Q: The target is a DUF2383 domain-containing protein from Arenibacter: MSARWLIAATYVSPTKANEMIHSNMENKSGPEIANRLYQVIQKNKASEEAYSKAANKVISANLKSHFQEIYTKRKRFDQTLTKEVSRIFPEPLPVAWKDNHIDLWIDIESIIRSSDDVTILNACLQGDRLAVREYNELLEKYSLPFEVYHAIRKHKMFIEVDLQKMSNRKVYNS

The starting design is a 69-residue minibinder: MSIEELKKAIDEVFQRIEALMIELDRVAAAGGEDAQDQMMRLLDQIDEEIAILRELEQQLPEEIRKAKQ

This is the structural model for those sequences.
């Protein structure tokens, strides 16, 4: 399935997004959506920490700079999504999402500690490819409030662009 | 298309995506009656550019494509 087809399938107009917000509230799917979004926040915080460690570990100045940019984008996404989720779902945020218990990113941090630049890069790219798949599934499965939908879709697109930049920059500049 | 022409085209796509993302941030910050519609159209434009990027990358030699997987 081409990326263009997937993108078209997930498009929701602002008017339809507002109708979907009302439908979700009435369908009592809000707790499930809130829990899923808290998991997204927790996984993103894990990836944010992993990219900070990767930036400190890698030798290449270009990789270091790029990982620092990714870290900054992850931090902004975390702040944006936490704010919107707290505003829309009034229940307190679960304590568990304060912990960095995302097994994938924990494994990636272990690779970062003991590996060279190329291995670190490939581990981070794999983590981000899996994140994009999870975001696509989330955006397709749930009728998200517009601000949440926008934040996640924009974040996914940043990841998709960064995946292409890392691969193209490395190959072309060699 | 030559490899050098492909590299240039890919770089131009990245530049257009960056400009669109800057415009998306400007529209979101400014708000206004049509802001949500404008933001959705910009997101769609970025998705179209990402699709072009993938099509251009399919024209690259296999060694280059392996580095991306």
């Amino acid at each position: 399935m081409s990326a263009r087809w997937l993108i078209a399938a997930t498009y929701v107009s602002p008017t339809k997004a507002n109708e979907m917000i009302h439908s979700n509230m009435e369908n009592k799917s809000g707790p499930e959506i809130a829990n899923r979004l808290y998991q997204v926040i927790q996984k993103n915080k894990a990836s944010e920490e992993a990219y900070s460690k990767a930036a400190n570990k890698v030798i290449s100045a270009n990789l270091k700079s790029h990982f620092q940019e990714i870290y900054t984008k992850r931090k902004r996404f975390d702040q944006t999504l936490t704010k919107e989720v707290s505003r829309i779902f009034p229940e307190p945020l679960p304590v568990a999402w304060k912990d960095n218990h995302i097994d994938l990113w924990i494994d990636i941090e272990s690779i970062i500690r003991s590996s060279d630049d190329v291995t670190i890069l490939n581990a981070c790219l794999q983590g981000d490819r899996l994140a994009v798949r999870e975001y696509n599934e989330l955006l397709e499965k749930y009728s998200l409030p517009f601000e949440v939908y926008h934040a996640i879709r924009k974040h996914k697109m940043f990841i998709e662009v960064d995946l292409q930049k890392m691969s193209n920059r490395k190959v072309y500049n060699s | 298309m030559s490899i050098e022409e492909l590299k240039k085209a890919i770089d131009e796509v990245f530049q257009r995506i960056e400009a669109l993302m800057i415009e998306l941030d400007r529209v979101a910050a400014a708000g206004g009656e049509d802001a949500q519609d404008q933001m959705m159209r910009l997101l769609d434009q970025i998705d179209e550019e990402i699709a072009i990027l993938r099509e251009l990358e399919q024209q690259l030699p296999e060694e280059i494509r392996k580095a991306k997987q």

Where do they meet?

A: Two binder helices lie against a helical stretch of the target. There the target's hydrophobic Phe146, Met157, Phe158 and Val161 sit among its polar His150, Arg153, Lys154, Glu160 and Gln164. All structures and outcomes here come from computation rather than measurement. Residues numbered above 69 are the target's, and lower numbers are the binder's unless stated otherwise.

Q: What does the first step, Met39Gln in helix 2, do?

A: It ranks far worse than the start, which remains the running best. Met39 rests against the target's Phe146 and His150, whereas the glutamine variant cannot be placed reliably. A polar amide is probably a poor substitute for methionine against those rings.

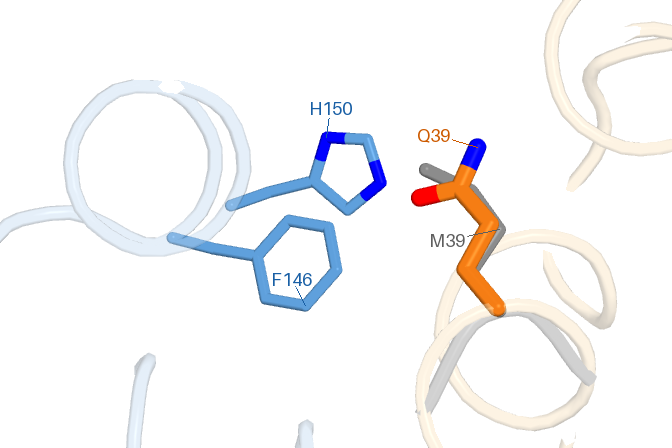
Met39Gln beside target Phe146 and His150, with the old side chain gray, the new one orange and target residues blue. Here and below, any dashes link polar atoms that lie close in one sampled model; the discussion ignores those that don't recur across predictions.

Q: What about Ile10Arg + Met21Phe + Leu60Phe?

A: This ranks better and becomes the running best. The binder shifts, and Phe21 in helix 1 keeps methionine's contacts with Met157 and Phe158 while adding Lys154. Position 10 trades Tyr172 for Asn168, and position 60 leaves Tyr172 without finding a stable partner. The ring at 21 may cover the hydrophobic patch more fully, but no replacement can take the credit alone.

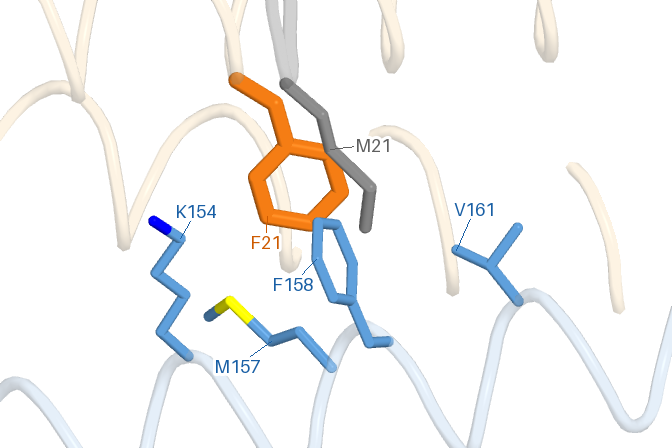
Met21Phe with target Lys154, Met157, Phe158 and Val161.

Q: And Gln36Glu, in helix 2?

A: The design ranks far worse, so Gln36 stays. Glutamine lies against Phe146, and with glutamate no dependable arrangement of the complex emerges. The two are nearly the same shape, which suggests that negative charge is unwelcome beside this ring and the nearby Glu147.

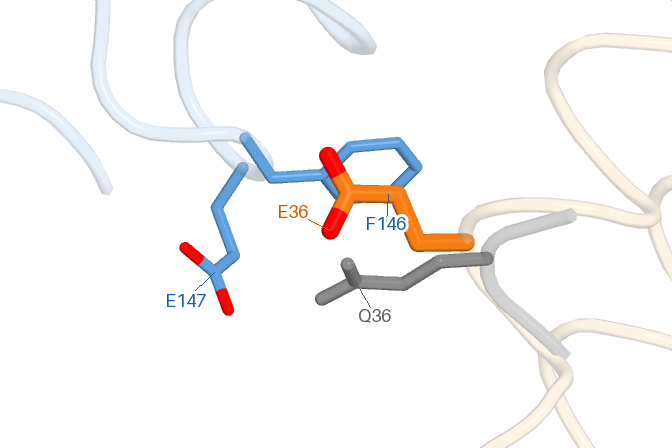
Gln36Glu with target Phe146 and Glu147.

Q: How does Phe21Ile + Leu43Tyr + Leu53Lys fare?

A: It ranks worse and is dropped. The binder sits differently: position 21 leaves Lys154, Met157 and Phe158 for the target's Ala3 and Phe146, and position 53 leaves Gln164 for a salt bridge with Glu147. Tyr43 keeps leucine's partners, Arg153 and Met157, adds His150 and Lys154, and hydrogen-bonds to Arg153. These new contacts apparently do not make up for the old arrangement.

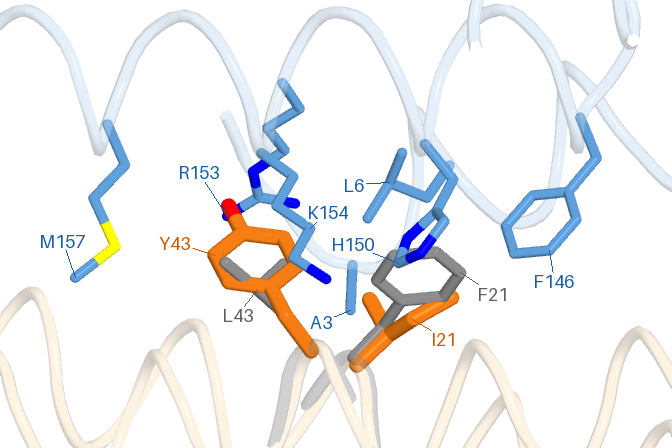
Leu43Tyr + Phe21Ile with target residues including Ala3, Phe146, His150, Arg153 and Met157.

Q: What comes of Ile50Leu, in helix 2?

A: It ranks better and is carried forward. Leucine touches the same Met157, Glu160 and Val161 as isoleucine, while the binder shifts and Arg54 loses its salt bridge to Glu160. Moving the side chain's branch point may improve the fit, though the contacts alone do not explain the gain.

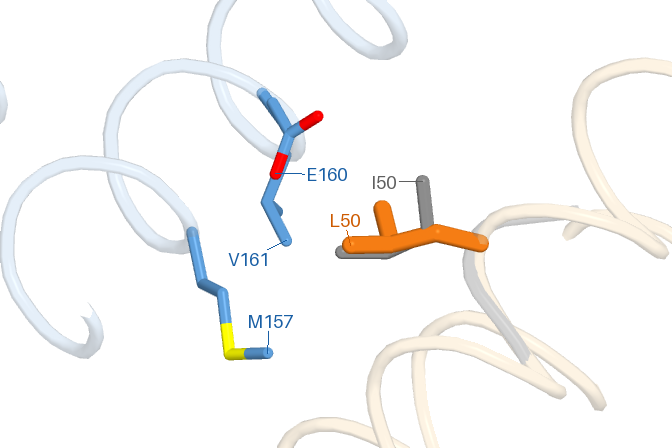
Ile50Leu with target Met157, Glu160 and Val161.

Q: And Arg41Tyr + Gln45Leu, on the same helix?

A: The pair ranks worse and is not kept. Neither position holds a lasting contact with the target, before or after. Elsewhere, Lys7 gains Tyr172 and Ile64 gains Val171, but Leu50 loses Val161. That loss may matter, although the cause is unclear.

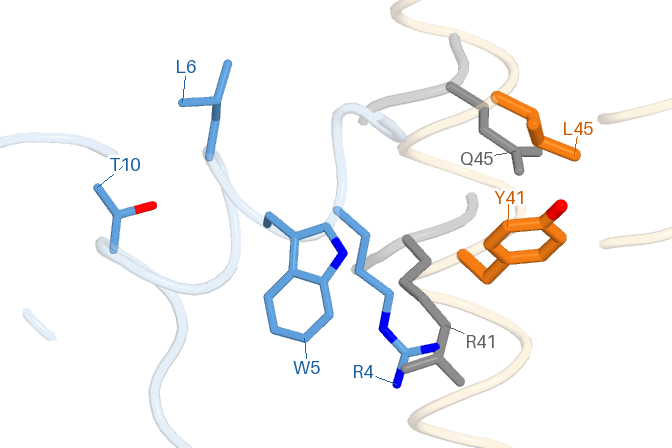
Arg41Tyr + Gln45Leu with target Arg4, Trp5, Leu6 and Thr10.

Q: What happens with Lys7Arg + Phe14Trp, in helix 1?

A: This step ranks far worse, leaving the running best unchanged. Phe14 nestles against Val161, Gln164 and Lys165, but tryptophan keeps no stable contact, and position 7 has none either way. As the binder shifts, Ile17 loses Val161, Phe21 loses Lys154 and Leu24 loses His150, though Leu43 gains Lys154. The larger ring plausibly does not fit, but it is not tested alone.

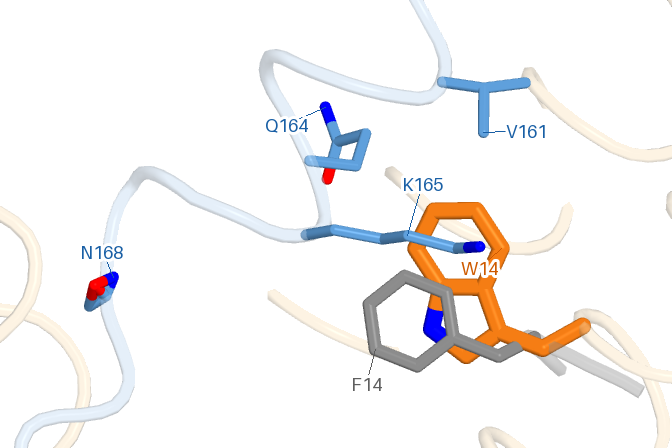
Phe14Trp with target Val161, Gln164, Lys165 and Asn168.

Q: How about Met39Asn + Gln45Trp + Leu50Asn?

A: It ranks far worse and is discarded. In a shifted complex, Asn39 retains His150 but loses Phe146, and Asn50 only grazes leucine's partners, Met157, Glu160 and Val161. Position 45 stays out of the interface, while Leu43 picks up Lys154. The short polar side chains at 39 and 50 probably leave hydrophobic surface poorly covered.

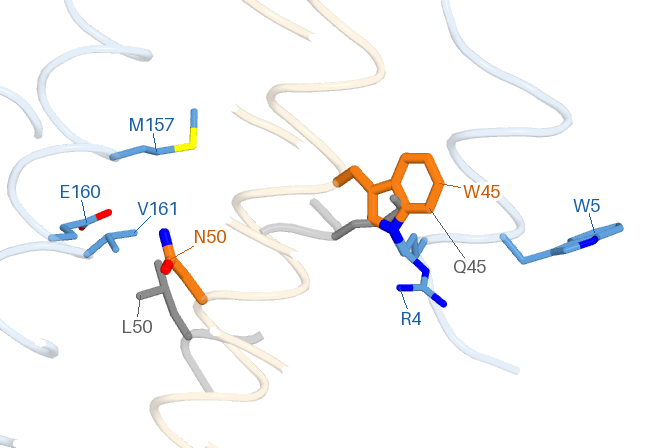
Leu50Asn + Gln45Trp with target Arg4, Trp5, Met157, Glu160 and Val161.

Q: What does Leu24Asp + Asp47Glu give?

A: A design that ranks better and takes over as the running best. Where Leu24 simply leans on His150 and Lys154, aspartate forms a hydrogen bond to the first and a salt bridge to the second, which seems to suit this polar spot. Glu47 keeps Met157 and gives up aspartate's salt bridge to Arg153, but also escapes the like charge of Glu160. Leu43 gains Lys154. This step alone cannot separate the two replacements.

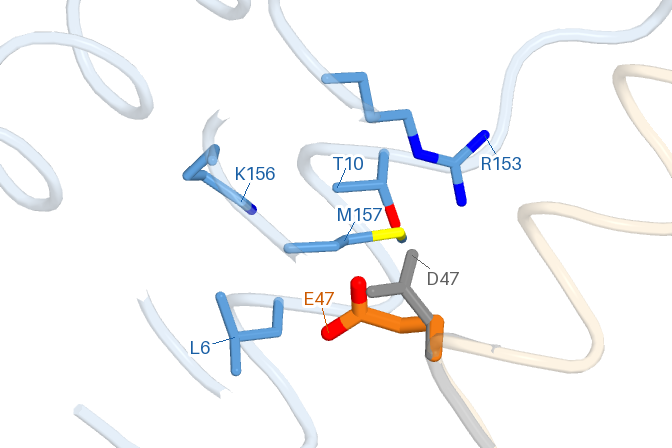
Asp47Glu with target residues including Arg153, Lys156 and Met157.

Q: And Glu57Tyr, farther along helix 2?

A: It ranks about the same, so Glu57 stays. Glutamate only brushes Gln164 and Asn168, while tyrosine settles against Ser167 and Asn168. Extra packing on this polar edge appears to add little.

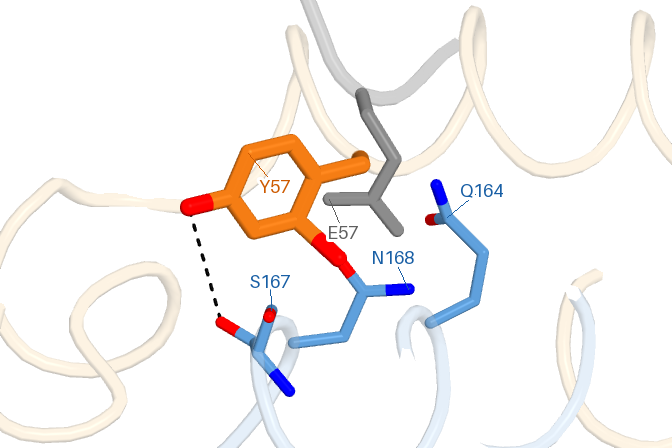
Glu57Tyr with target Gln164, Ser167 and Asn168.

Q: What about Leu53Ala + Ile64Tyr?

A: The ranking hardly moves, and neither is adopted. Alanine loses most of leucine's contact with Gln164. Tyr64 reaches Asn168, Lys170 and Val171, where isoleucine only skims Asn168. Arg10 also gains a hydrogen bond to the Gln164 backbone, and Glu57 closes on Asn168. Gains and losses may cancel, or all may be minor.

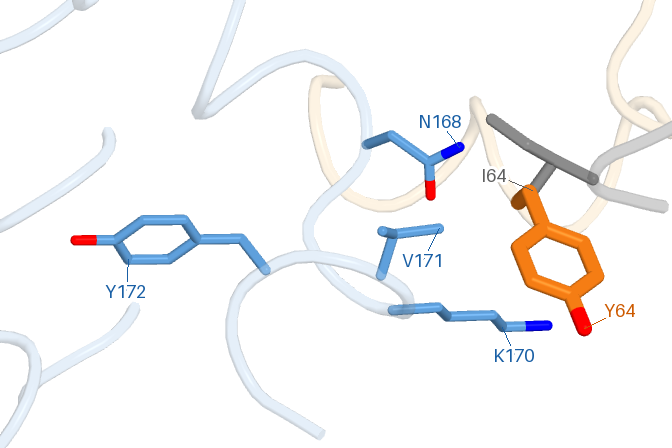
Ile64Tyr with target Asn168, Lys170, Val171 and Tyr172.

Q: What does the reversal Glu47Asp do?

A: It ranks about level with the running best, which keeps Glu47. Aspartate still touches Met157 and restores both the Arg153 salt bridge and the closeness to Glu160, while Leu43 loses Lys154. Since either acid serves here, Leu24Asp probably accounts for the earlier pair's gain.

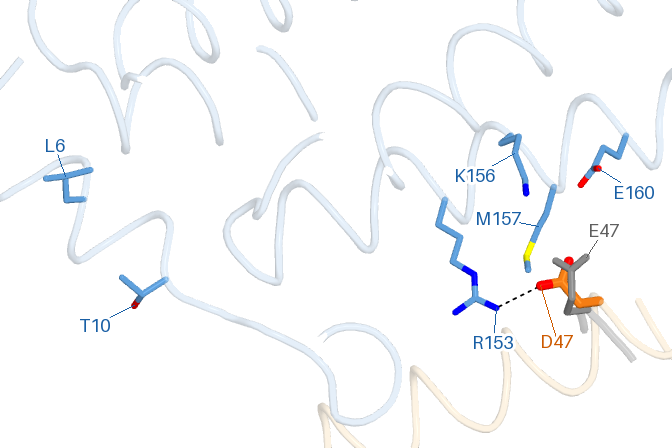
Glu47Asp with target residues including Arg153, Met157 and Glu160.

Q: And Ala51Gln, in helix 2?

A: The rank is essentially unchanged, and alanine remains. Neither side chain engages the target consistently, so the added amide seems to have nothing to work with.

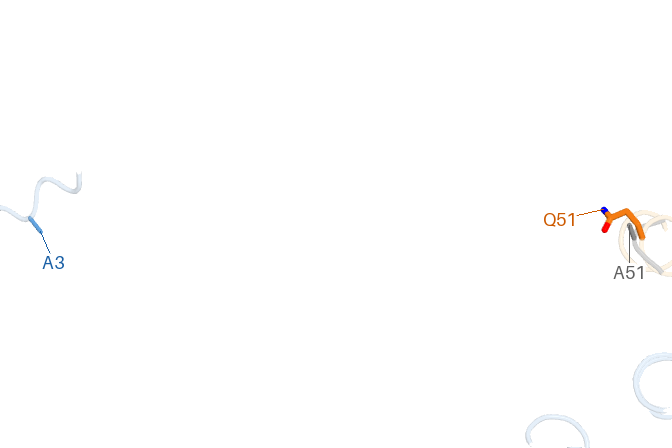
Ala51Gln with target Ala3.

Q: How does Asp37Glu + Ala51Glu compare?

A: It roughly ties and is set aside. Position 37 loses its contact with the target's Pro14, position 51 still has no partner, and Asp25 gains a salt bridge to the target's Arg76. The proline contact looks dispensable, at least in this combination.

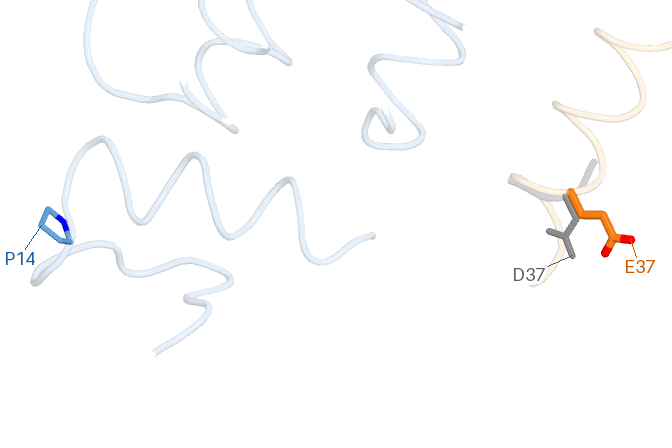
Asp37Glu with target Pro14.

Q: What follows from Met39Phe + Asp44Trp + Ile46Val?

A: The design ranks far worse, and the running best stands. Phe39 still meets Phe146 and His150, and Val46 still meets Met157, but Trp44 forfeits the salt bridge to Arg153 without a stable contact in return. The binder shifts: Leu50 loses Met157 and Glu160, and Leu43 loses Lys154. Arg10 gains Val171 and a hydrogen bond to the Lys165 backbone, and Asp24 presses against Lys154. The lost charge pair or the added bulk could be responsible, but neither is isolated.

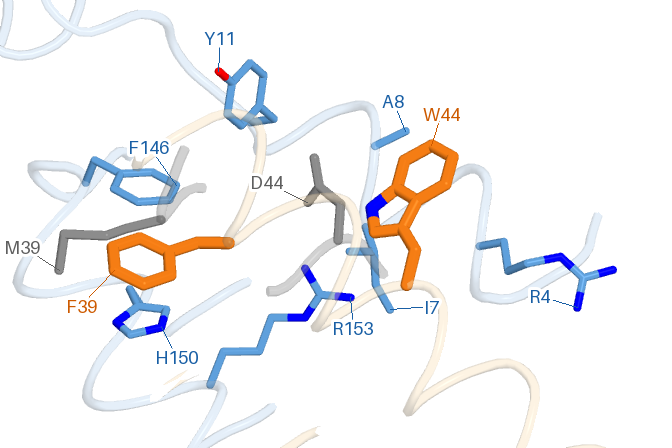
Met39Phe + Asp44Trp with target residues including Phe146, His150 and Arg153.

Q: And Glu57Leu + Lys68Glu?

A: It ranks about the same and is not carried forward. Leu57 firms up a faint contact with Gln164, position 68 exchanges a glancing touch on Tyr172 for packing against Ser167, and Glu47 loses Met157. Again, new contacts at this end seem to bring little net benefit.

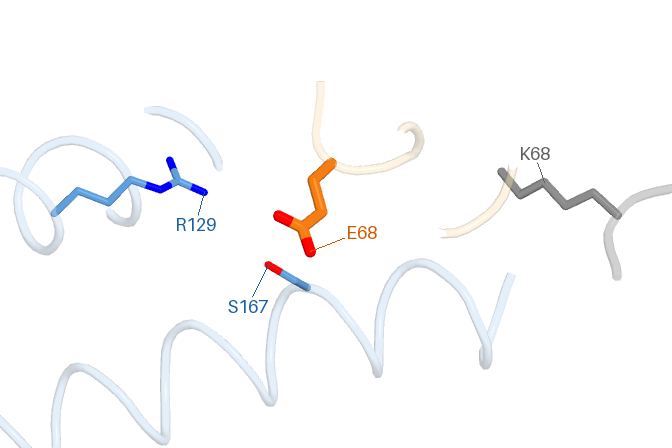
Lys68Glu with target Arg129 and Ser167.

Q: Which design is best overall?

A: The one carrying Ile10Arg + Met21Phe + Leu24Asp + Asp47Glu + Ile50Leu + Leu60Phe. It ranks far better than the start, and its interface is predicted with confidence.

Its sequence is: MSIEELKKARDEVFQRIEALFIEDDRVAAAGGEDAQDQMMRLLDQIEEELAILRELEQQFPEEIRKAKQ

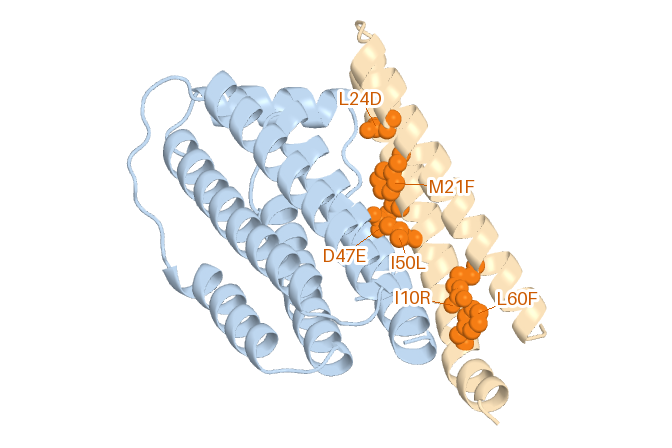
The whole final complex, with the target pale blue, the binder pale orange and side chains that differ from the start as orange spheres.

Q: So what does this target want from a binder?

A: The predictions favor hydrophobic cover over the target's Met157, Phe158 and Val161, supplied by Phe14, Ile17 and Phe21 on helix 1 and Leu43, Ile46 and Leu50 on helix 2. At 50, leucine is preferred to isoleucine. Around the target's Phe146, they favor Met39 and a neutral Gln36, with Met40 packing alongside. Acidic side chains meet the basic border: Asp24 pairs with His150 and Lys154, Asp25 with Lys154, and Asp44 with Arg153. Either acid suits position 47.

The clearest things to avoid are glutamine at 39 and glutamate at 36. Tryptophan at 14 or 44, asparagine at 39 or 50, and phenylalanine at 39 are also suspect, though each appears only alongside other replacements. The changes tried at 51, 57, 64 and 68 bring no clear gain in predicted binding.